# Reading the interface of a minibinder against an isochorismatase family protein

The surface this binder covers centers on an exposed β-strand of an isochorismatase family protein, with helices and loops on either side. The 79-residue minibinder pairs its first strand with that edge, lays its second helix along one flank and rests two more strands on the other. All structures and binding outcomes here are computed, not measured.

Target sequence: MRSIFRIVFFQTELLSRLKEADVTYLVVCGAMSHMCIDTTVRAAKELGFTSTLIADACATRDLKLKDEILPAYVVHSVFMAALDGMFANVMTTNEYIS

Starting binder: NPPHEPNSYVLLILPEGSAKTVEDVRRVLEKAVEEAEGKTREMFERMAKNALRLFESAGSKVETIKMGNGEEVHLVRRQ

A model of the two together, with the target as the first chain:
């Protein structure tokens, strides 16, 4: 596993493609909430993008720390809460599309 | 309801799969659901349904960019 230490913008065409299209606003969805979603949203903020993060269009898995299993729902909720406000505007699909 | 932002892209970040259309995005999302384990599958199903709605509402032309870790980002420009 290497994605946790590699930002989706690092060594990819993504940043140049967004600049070529004059994009400043991102709507983010996908997997996993604790990994690539987290790194992408944080990096985007540092690069000057304004992000909307669609919470019910993201997913993650259970995490384990030693003998403690953290269920996916908790993991997901914690990461959405950590990103909301400071790094992204977190909303639901219905809120965004409406 | 907030208005849509100008010059925005919807980004879907998932494991490998190329997509040129919203129908291709459906297949990528279905594969992610099939690979999800146990109890998390319901959360992935919710993700797939809603991500597809986001792409359908945005437009029809989809681009895919490969990341160095084997994952891919699927893009659609908001119209």
């Amino acid at each position: 596993m290497r994605s946790i230490f590699r930002i989706v913008f690092f060594q990819t065409e993504l940043l140049s493609r967004l600049k070529e299209a004059d994009v400043t606003y991102l709507v983010v969805c996908g997997a996993m909430s604790h990994m690539c979603i987290d790194t992408t949203v944080r990096a985007a903020k540092e690069l000057g993008f304004t992000s909307t993060l669609i919470a019910d269009a993201c997913a993650t898995r259970d995490l384990k720390l030693k003998d403690e299993i953290l269920p996916a729902y908790v993991v997901h909720s914690v990461f959405m809460a950590a990103l909301d406000g400071m790094f992204a505007n977190v909303m639901t699909t219905n809120e965004y599309i409406s | 309801n907030p208005p849509h932002e100008p010059n925005s892209y919807v980004l879907l970040i998932l494991p490998e799969g190329s997509a040129k259309t919203v129908e291709d995005v459906r297949r990528v999302l279905e594969k992610a659901v099939e690979e999800a384990e146990g109890k998390t599958r319901e959360m992935f199903e919710r993700m797939a349904k809603n991500a597809l709605r986001l792409f359908e509402s945005a437009g029809s032309k989809v681009e895919t960019i490969k990341m160095g870790n084997g994952e891919e980002v699927h893009l659609v420009r908001r119209q």

Each variant is compared with the parent, the best design up to that point, and its substitutions carry forward only if it improves on that parent. Substitutions always refer to the binder.

## Strand 1 and nearby loops

N7→D + Y9→H + L12→F + R78→L is predicted to be damaging. Histidine at 9 keeps the backbone hydrogen bonds that pair the strands, but no longer reaches target A21. Leucine at 78 cannot make arginine's hydrogen bond to target Y96 and only grazes that residue. Either loss could matter.

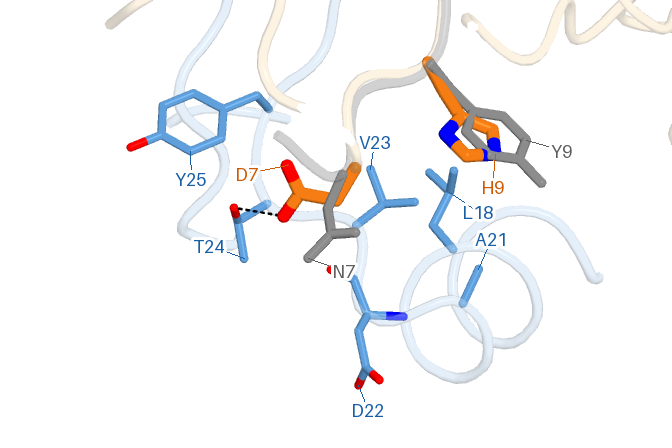
Y9→H and N7→D near target L18, A21, V23 and Y25, with old side chains gray, new ones orange and target residues blue. In every panel, a dashed line is a polar contact in that particular model; only those that persist from model to model count as bonds in the text.

The pair E5→I + T40→D is predicted to be tolerated. Isoleucine lies against target Y25 as glutamate did. Aspartate keeps the contact with target R61 but also sits near the negatively charged target D62, so attraction and repulsion may offset each other.

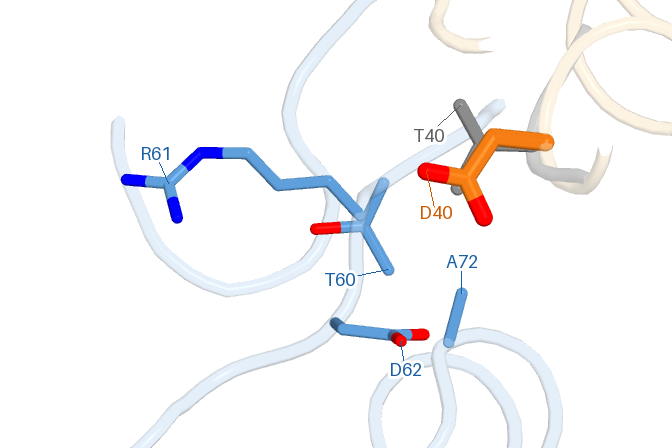
T40→D beside target R61 and D62.

S8→L + Y9→T + L11→M + L12→F is expected to be damaging. Strand pairing survives, and methionine still meets target L26, but the short threonine loses target A21. Phenylalanine at 12 adds a contact with target G30 without rescuing the variant.

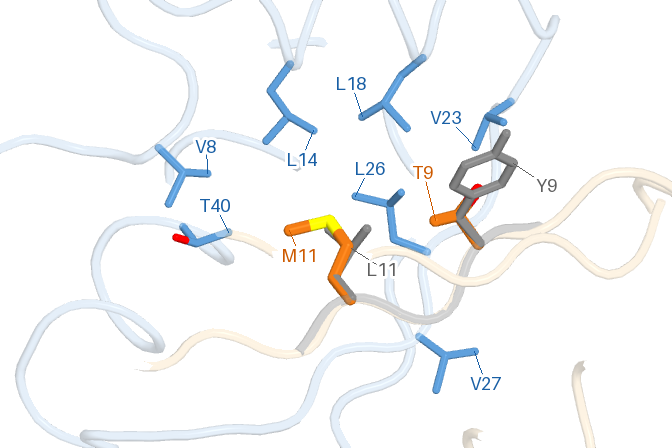
Y9→T and L11→M with target L18, V23, L26 and V27.

## Helix 2 and the terminal loops

The prediction for N50→A + R78→Y is that it is tolerated. Alanine stays against target D56 and A57, while giving up target T93 and a hydrogen bond to the D56 backbone. Tyrosine touches target Y96 without hydrogen bonding to it. Neither polar link appears essential.

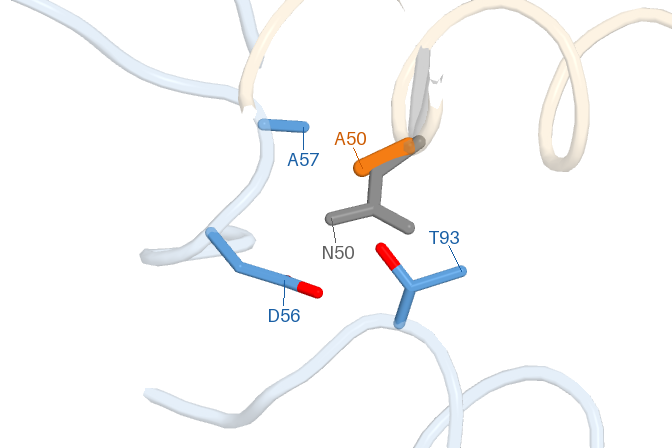
N50→A alongside target D56, A57 and T93.

E5→D + P6→G is also predicted to be tolerated. Both positions let go of target Y25, but binder P3 takes over there and binder N7 forms a backbone hydrogen bond with target T24. The loop seems able to settle in more than one way.

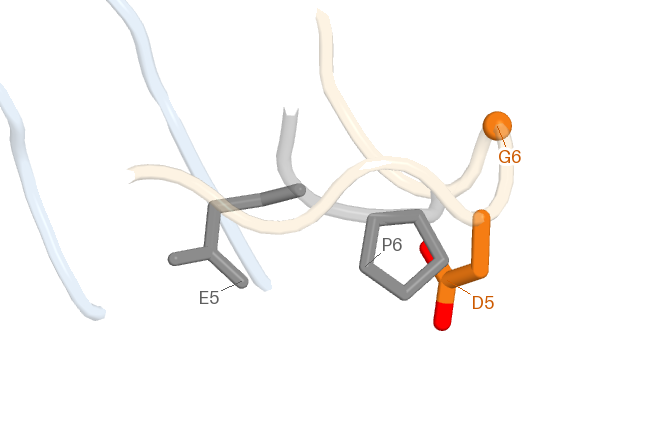
E5→D and P6→G, with the old binder laid onto the new pose and no target residue close enough to draw.

L14→I + M47→F + L54→I + M67→K is predicted to be tolerated, with little net change. Phenylalanine covers the same target residues as methionine: G30, A57, C58 and A59. Isoleucine at 54 loses target C29 and I97 but holds target I54, T93 and Y96, which may be enough hydrophobic packing. Lysine at 67 adds target T12.

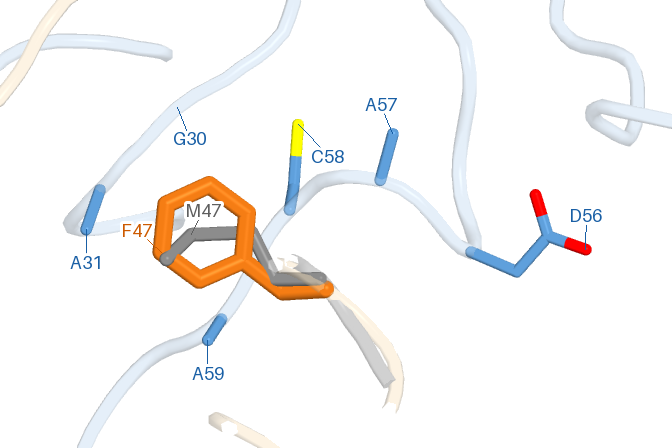
M47→F against target G30, A57, C58 and A59.

P3→H + R78→Q is predicted to be advantageous, and this variant becomes the parent. Proline had no lasting contact, whereas histidine lies against target M91 and Y96 and hydrogen bonds to the backbone of target E95. Binder N1 also gains a bond to the target Y96 backbone, and glutamine preserves the hydrogen bond and packing that arginine made with Y96. A better anchored N-terminus is a plausible explanation, though the two substitutions are not tested separately.

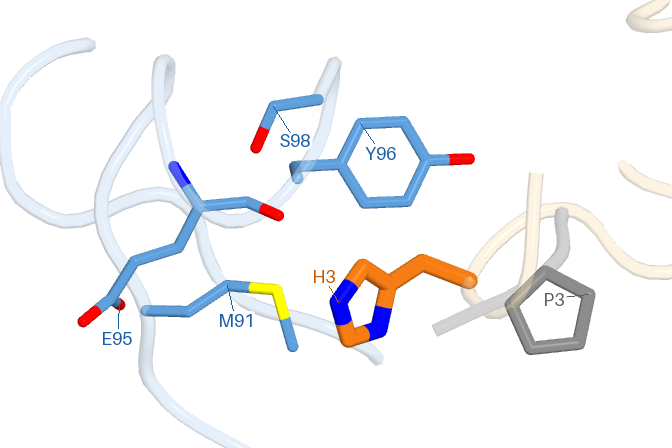
P3→H among target M91, E95, Y96 and S98.

## Where the strand and helix meet the target

H3→M + L11→Y + M47→L + N50→Y is predicted to be severely damaging. Methionine at 3 and tyrosine at 50 lose their predecessors' hydrogen bonds. The bulky tyrosine at 11 trades target L26 for V28 and T40, and binder Y9 loses its backbone bond to target Y25, suggesting disturbed strand pairing. Leucine at 47 keeps methionine's partners.

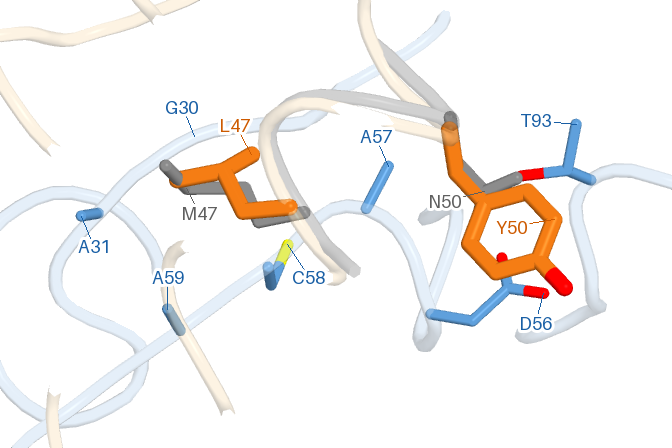
M47→L and N50→Y near target G30, D56, A57, A59 and T93.

For Y9→I + R46→V + M47→I + E63→Y, the predicted effect is damaging. Position 9 again loses target A21, valine scarcely reaches target D56, and isoleucine at 47 gives up target G30 and A57. Removing glutamate also breaks the salt bridge to target R17. With so many losses, no single cause stands out.

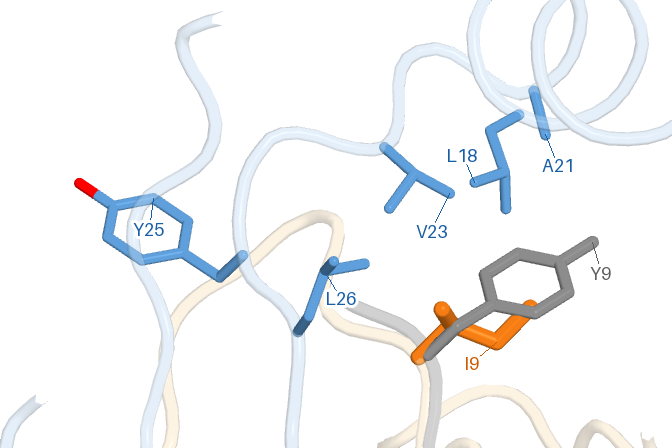
Y9→I beside target L18, A21 and V23.

L12→K + I13→P + R46→Y + L54→V is predicted to be highly damaging. The binder shifts, and positions 12 and 13 lose steady contact with the target. Isoleucine at 13 had made backbone hydrogen bonds with target C29 and A31; proline has no amide hydrogen to donate and probably disrupts this pairing. The smaller valine also loses target T93 and I97.

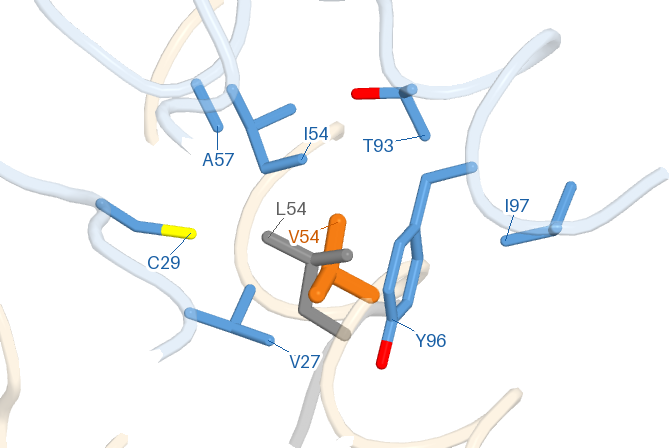
L54→V with target C29, I54, T93, Y96 and I97.

E5→Q + L12→K + R46→L + M67→I is modelled as damaging, although the first three positions keep their partners and isoleucine gains packing on target V8 and T12. The contacts offer little explanation. Placing a charge against the hydrophobic target C29 may be costly, as may removing arginine from beside the acidic target D56.

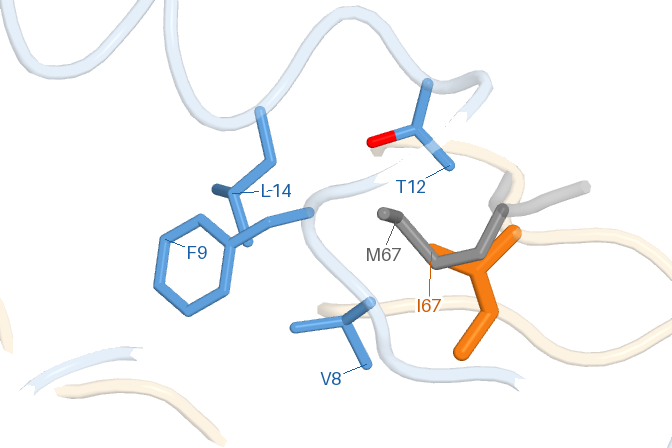
M67→I near target V8 and T12.

## The hydrophobic patch under helix 2

L11→G + L54→S + M67→F + R77→K is predicted to be strongly damaging. Glycine keeps the backbone bonds but has no side chain to meet target L26. Serine retains only target Y96 from the patch that leucine covered, and lysine loses arginine's bond to the target A21 backbone. The lost hydrophobic packing is a likely contributor.

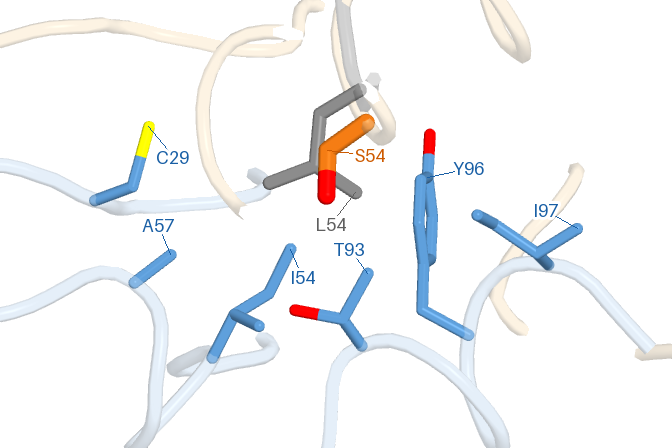
L54→S facing target C29, I54, T93, Y96 and I97.

R53→M + L54→I is expected to be tolerated. Methionine stays on target T93 while dropping the hydrogen bond to target N94. Isoleucine again holds target I54, T93 and Y96, suggesting that position 54 accepts another shape if it remains large and nonpolar.

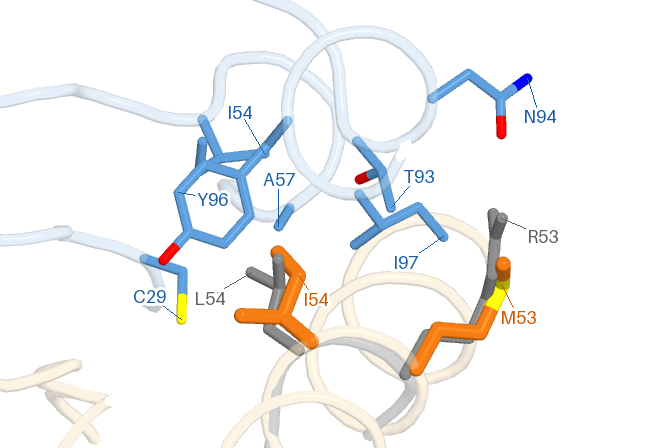
L54→I and R53→M near target I54, T93, N94 and Y96.

The combination N7→Q + R46→Q + M47→L + A51→V is predicted to be very damaging. The first three positions keep their partners, while valine presses against target C29, which alanine only brushed. Crowding is possible, and binder F44 does lose target T60, but the contacts leave the size of the drop unexplained. Leucine at 47 is also shared with an earlier severely damaging variant.

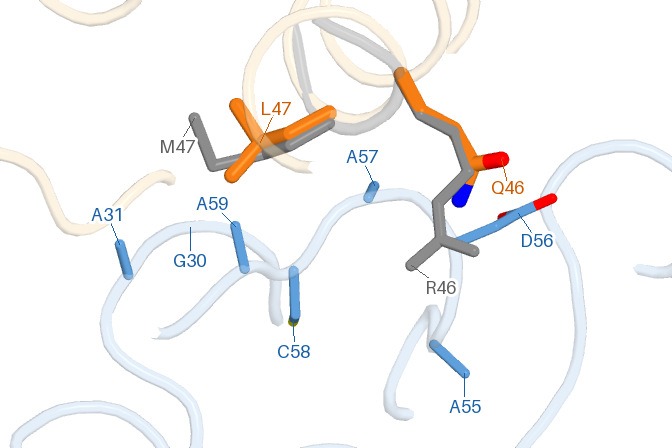
M47→L and R46→Q beside target G30, D56, A57 and A59.

## Around the rim of the interface

S8→A + T40→D + R53→L + L75→M is predicted to be advantageous and becomes the new parent. Alanine stays on target Y25, and leucine stays on target T93 without arginine's bond to N94. Methionine contacts target R17 where leucine met L14. Aspartate packs against target R61, which threonine only skimmed in the outgoing parent, while still lying near target D62. Since T40→D also appeared in a neutral variant, it cannot simply be given the credit.

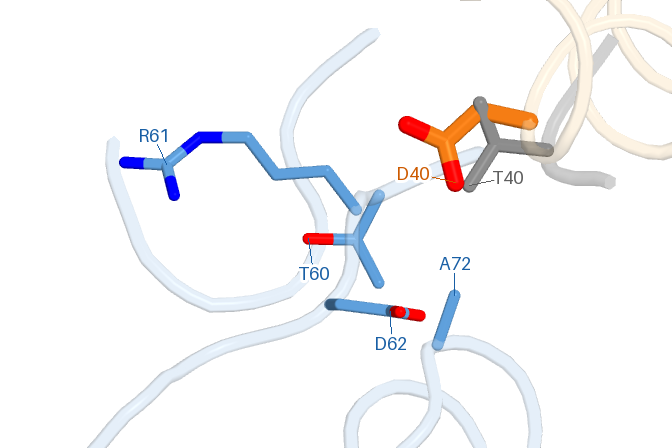
T40→D next to target T60, R61 and D62.

H4→V + G68→P is predicted to be damaging. Valine gains target Y96 and proline gains target T12, but binder M75 loses target R17. Replacing a flexible glycine with proline may strain the loop, outweighing the new contacts.

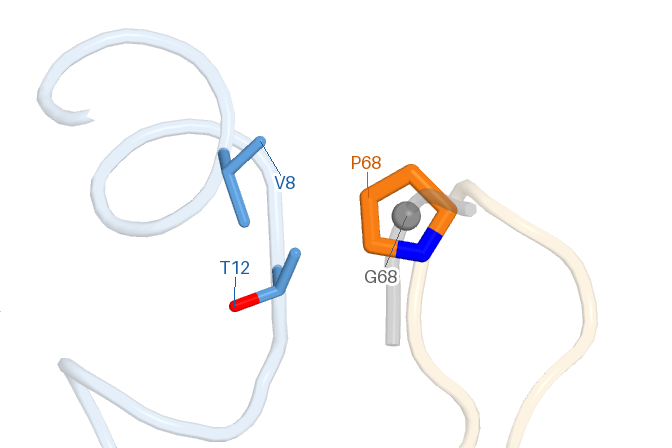
G68→P near target V8 and T12.

Y9→F + N50→Q + A51→F + K66→D is computed to be severely damaging. Phenylalanine at 9 keeps all of tyrosine's contacts, and glutamine moves its hydrogen bond from target D56 to T93. Phenylalanine at 51 meets target C29, while binder L54 loses target C29, I54 and T93. The added bulk may wedge the helix away from this patch.

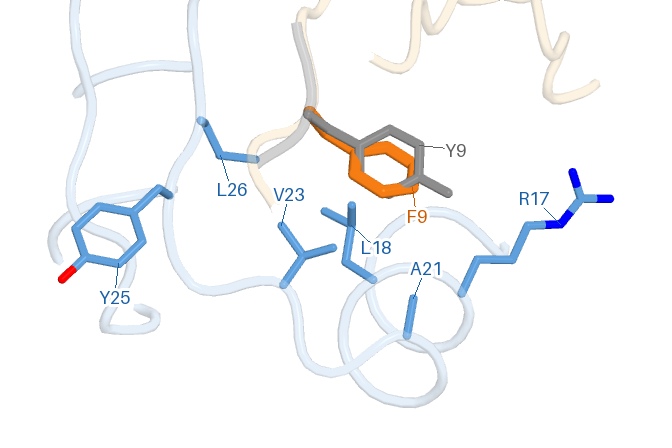
Y9→F with target L18, A21 and V23.

N1→S + E5→I is predicted to be tolerated. Serine reproduces asparagine's hydrogen bonds to the backbone of target Y96 and S98, and isoleucine again stands in for glutamate against target Y25.

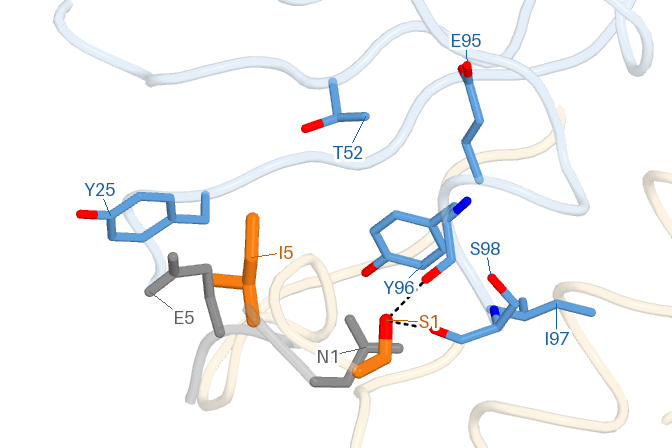
N1→S and E5→I near target Y25, Y96 and S98.

L12→Q + L53→M is expected to be damaging. Methionine keeps target T93 and adds I97. Glutamine still touches target C29, but neighboring binder V10 loses target V27. Because methionine at 53 was tolerated earlier, while every variant altering L12 fares worse, losing that leucine is the likelier cause.

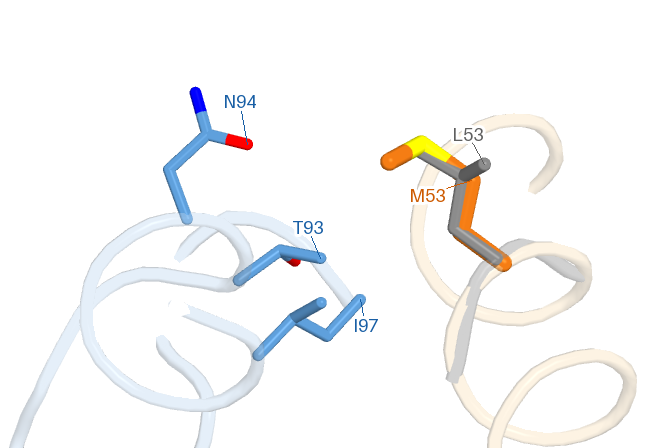
L53→M beside target T93, N94 and I97.

## What this surface wants

The best design carries P3→H + S8→A + T40→D + R53→L + L75→M + R78→Q. It is predicted to bind better than the starting design, with a confidently modelled interface.

Final binder: NPHHEPNAYVLLILPEGSAKTVEDVRRVLEKAVEEAEGKDREMFERMAKNALLLFESAGSKVETIKMGNGEEVHMVRQQ

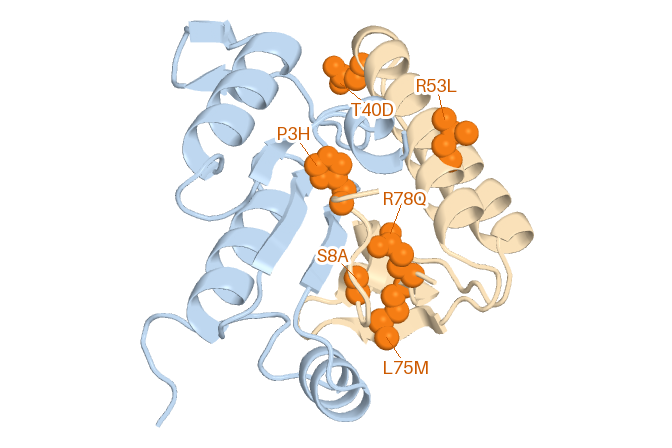
The whole final complex, with the target pale blue, the binder pale orange and side chains that differ from the start as orange spheres.

The predictions favor an intact strand pairing, with binder Y9, L11 and I13 hydrogen bonding to the backbone of target Y25, V27, C29 and A31. They favor keeping tyrosine at 9, leucine at 11 and 12, and isoleucine at 13, and avoiding proline in this strand or a polar side chain at 12. These substitutions all came in groups, so each individual preference is an inference.

On binder helix 2, the predictions favor methionine or phenylalanine at 47 over target G30 and A57–A59, a small alanine at 51, and leucine or isoleucine at 54 against target I54, T93 and Y96. Bulk at 51 and shorter side chains at 54 accompany large predicted losses. Binder R46 beside target D56 and E63 opposite target R17 look worth keeping, while M43 and F44 provide packing but remain untested.

At the edges, the predictions favor histidine at 3 together with glutamine at 78, both engaging target Y96, and the combination of A8, D40, L53 and M75. Binder positions 1 and 5 appear forgiving, while proline at 68 is probably best avoided.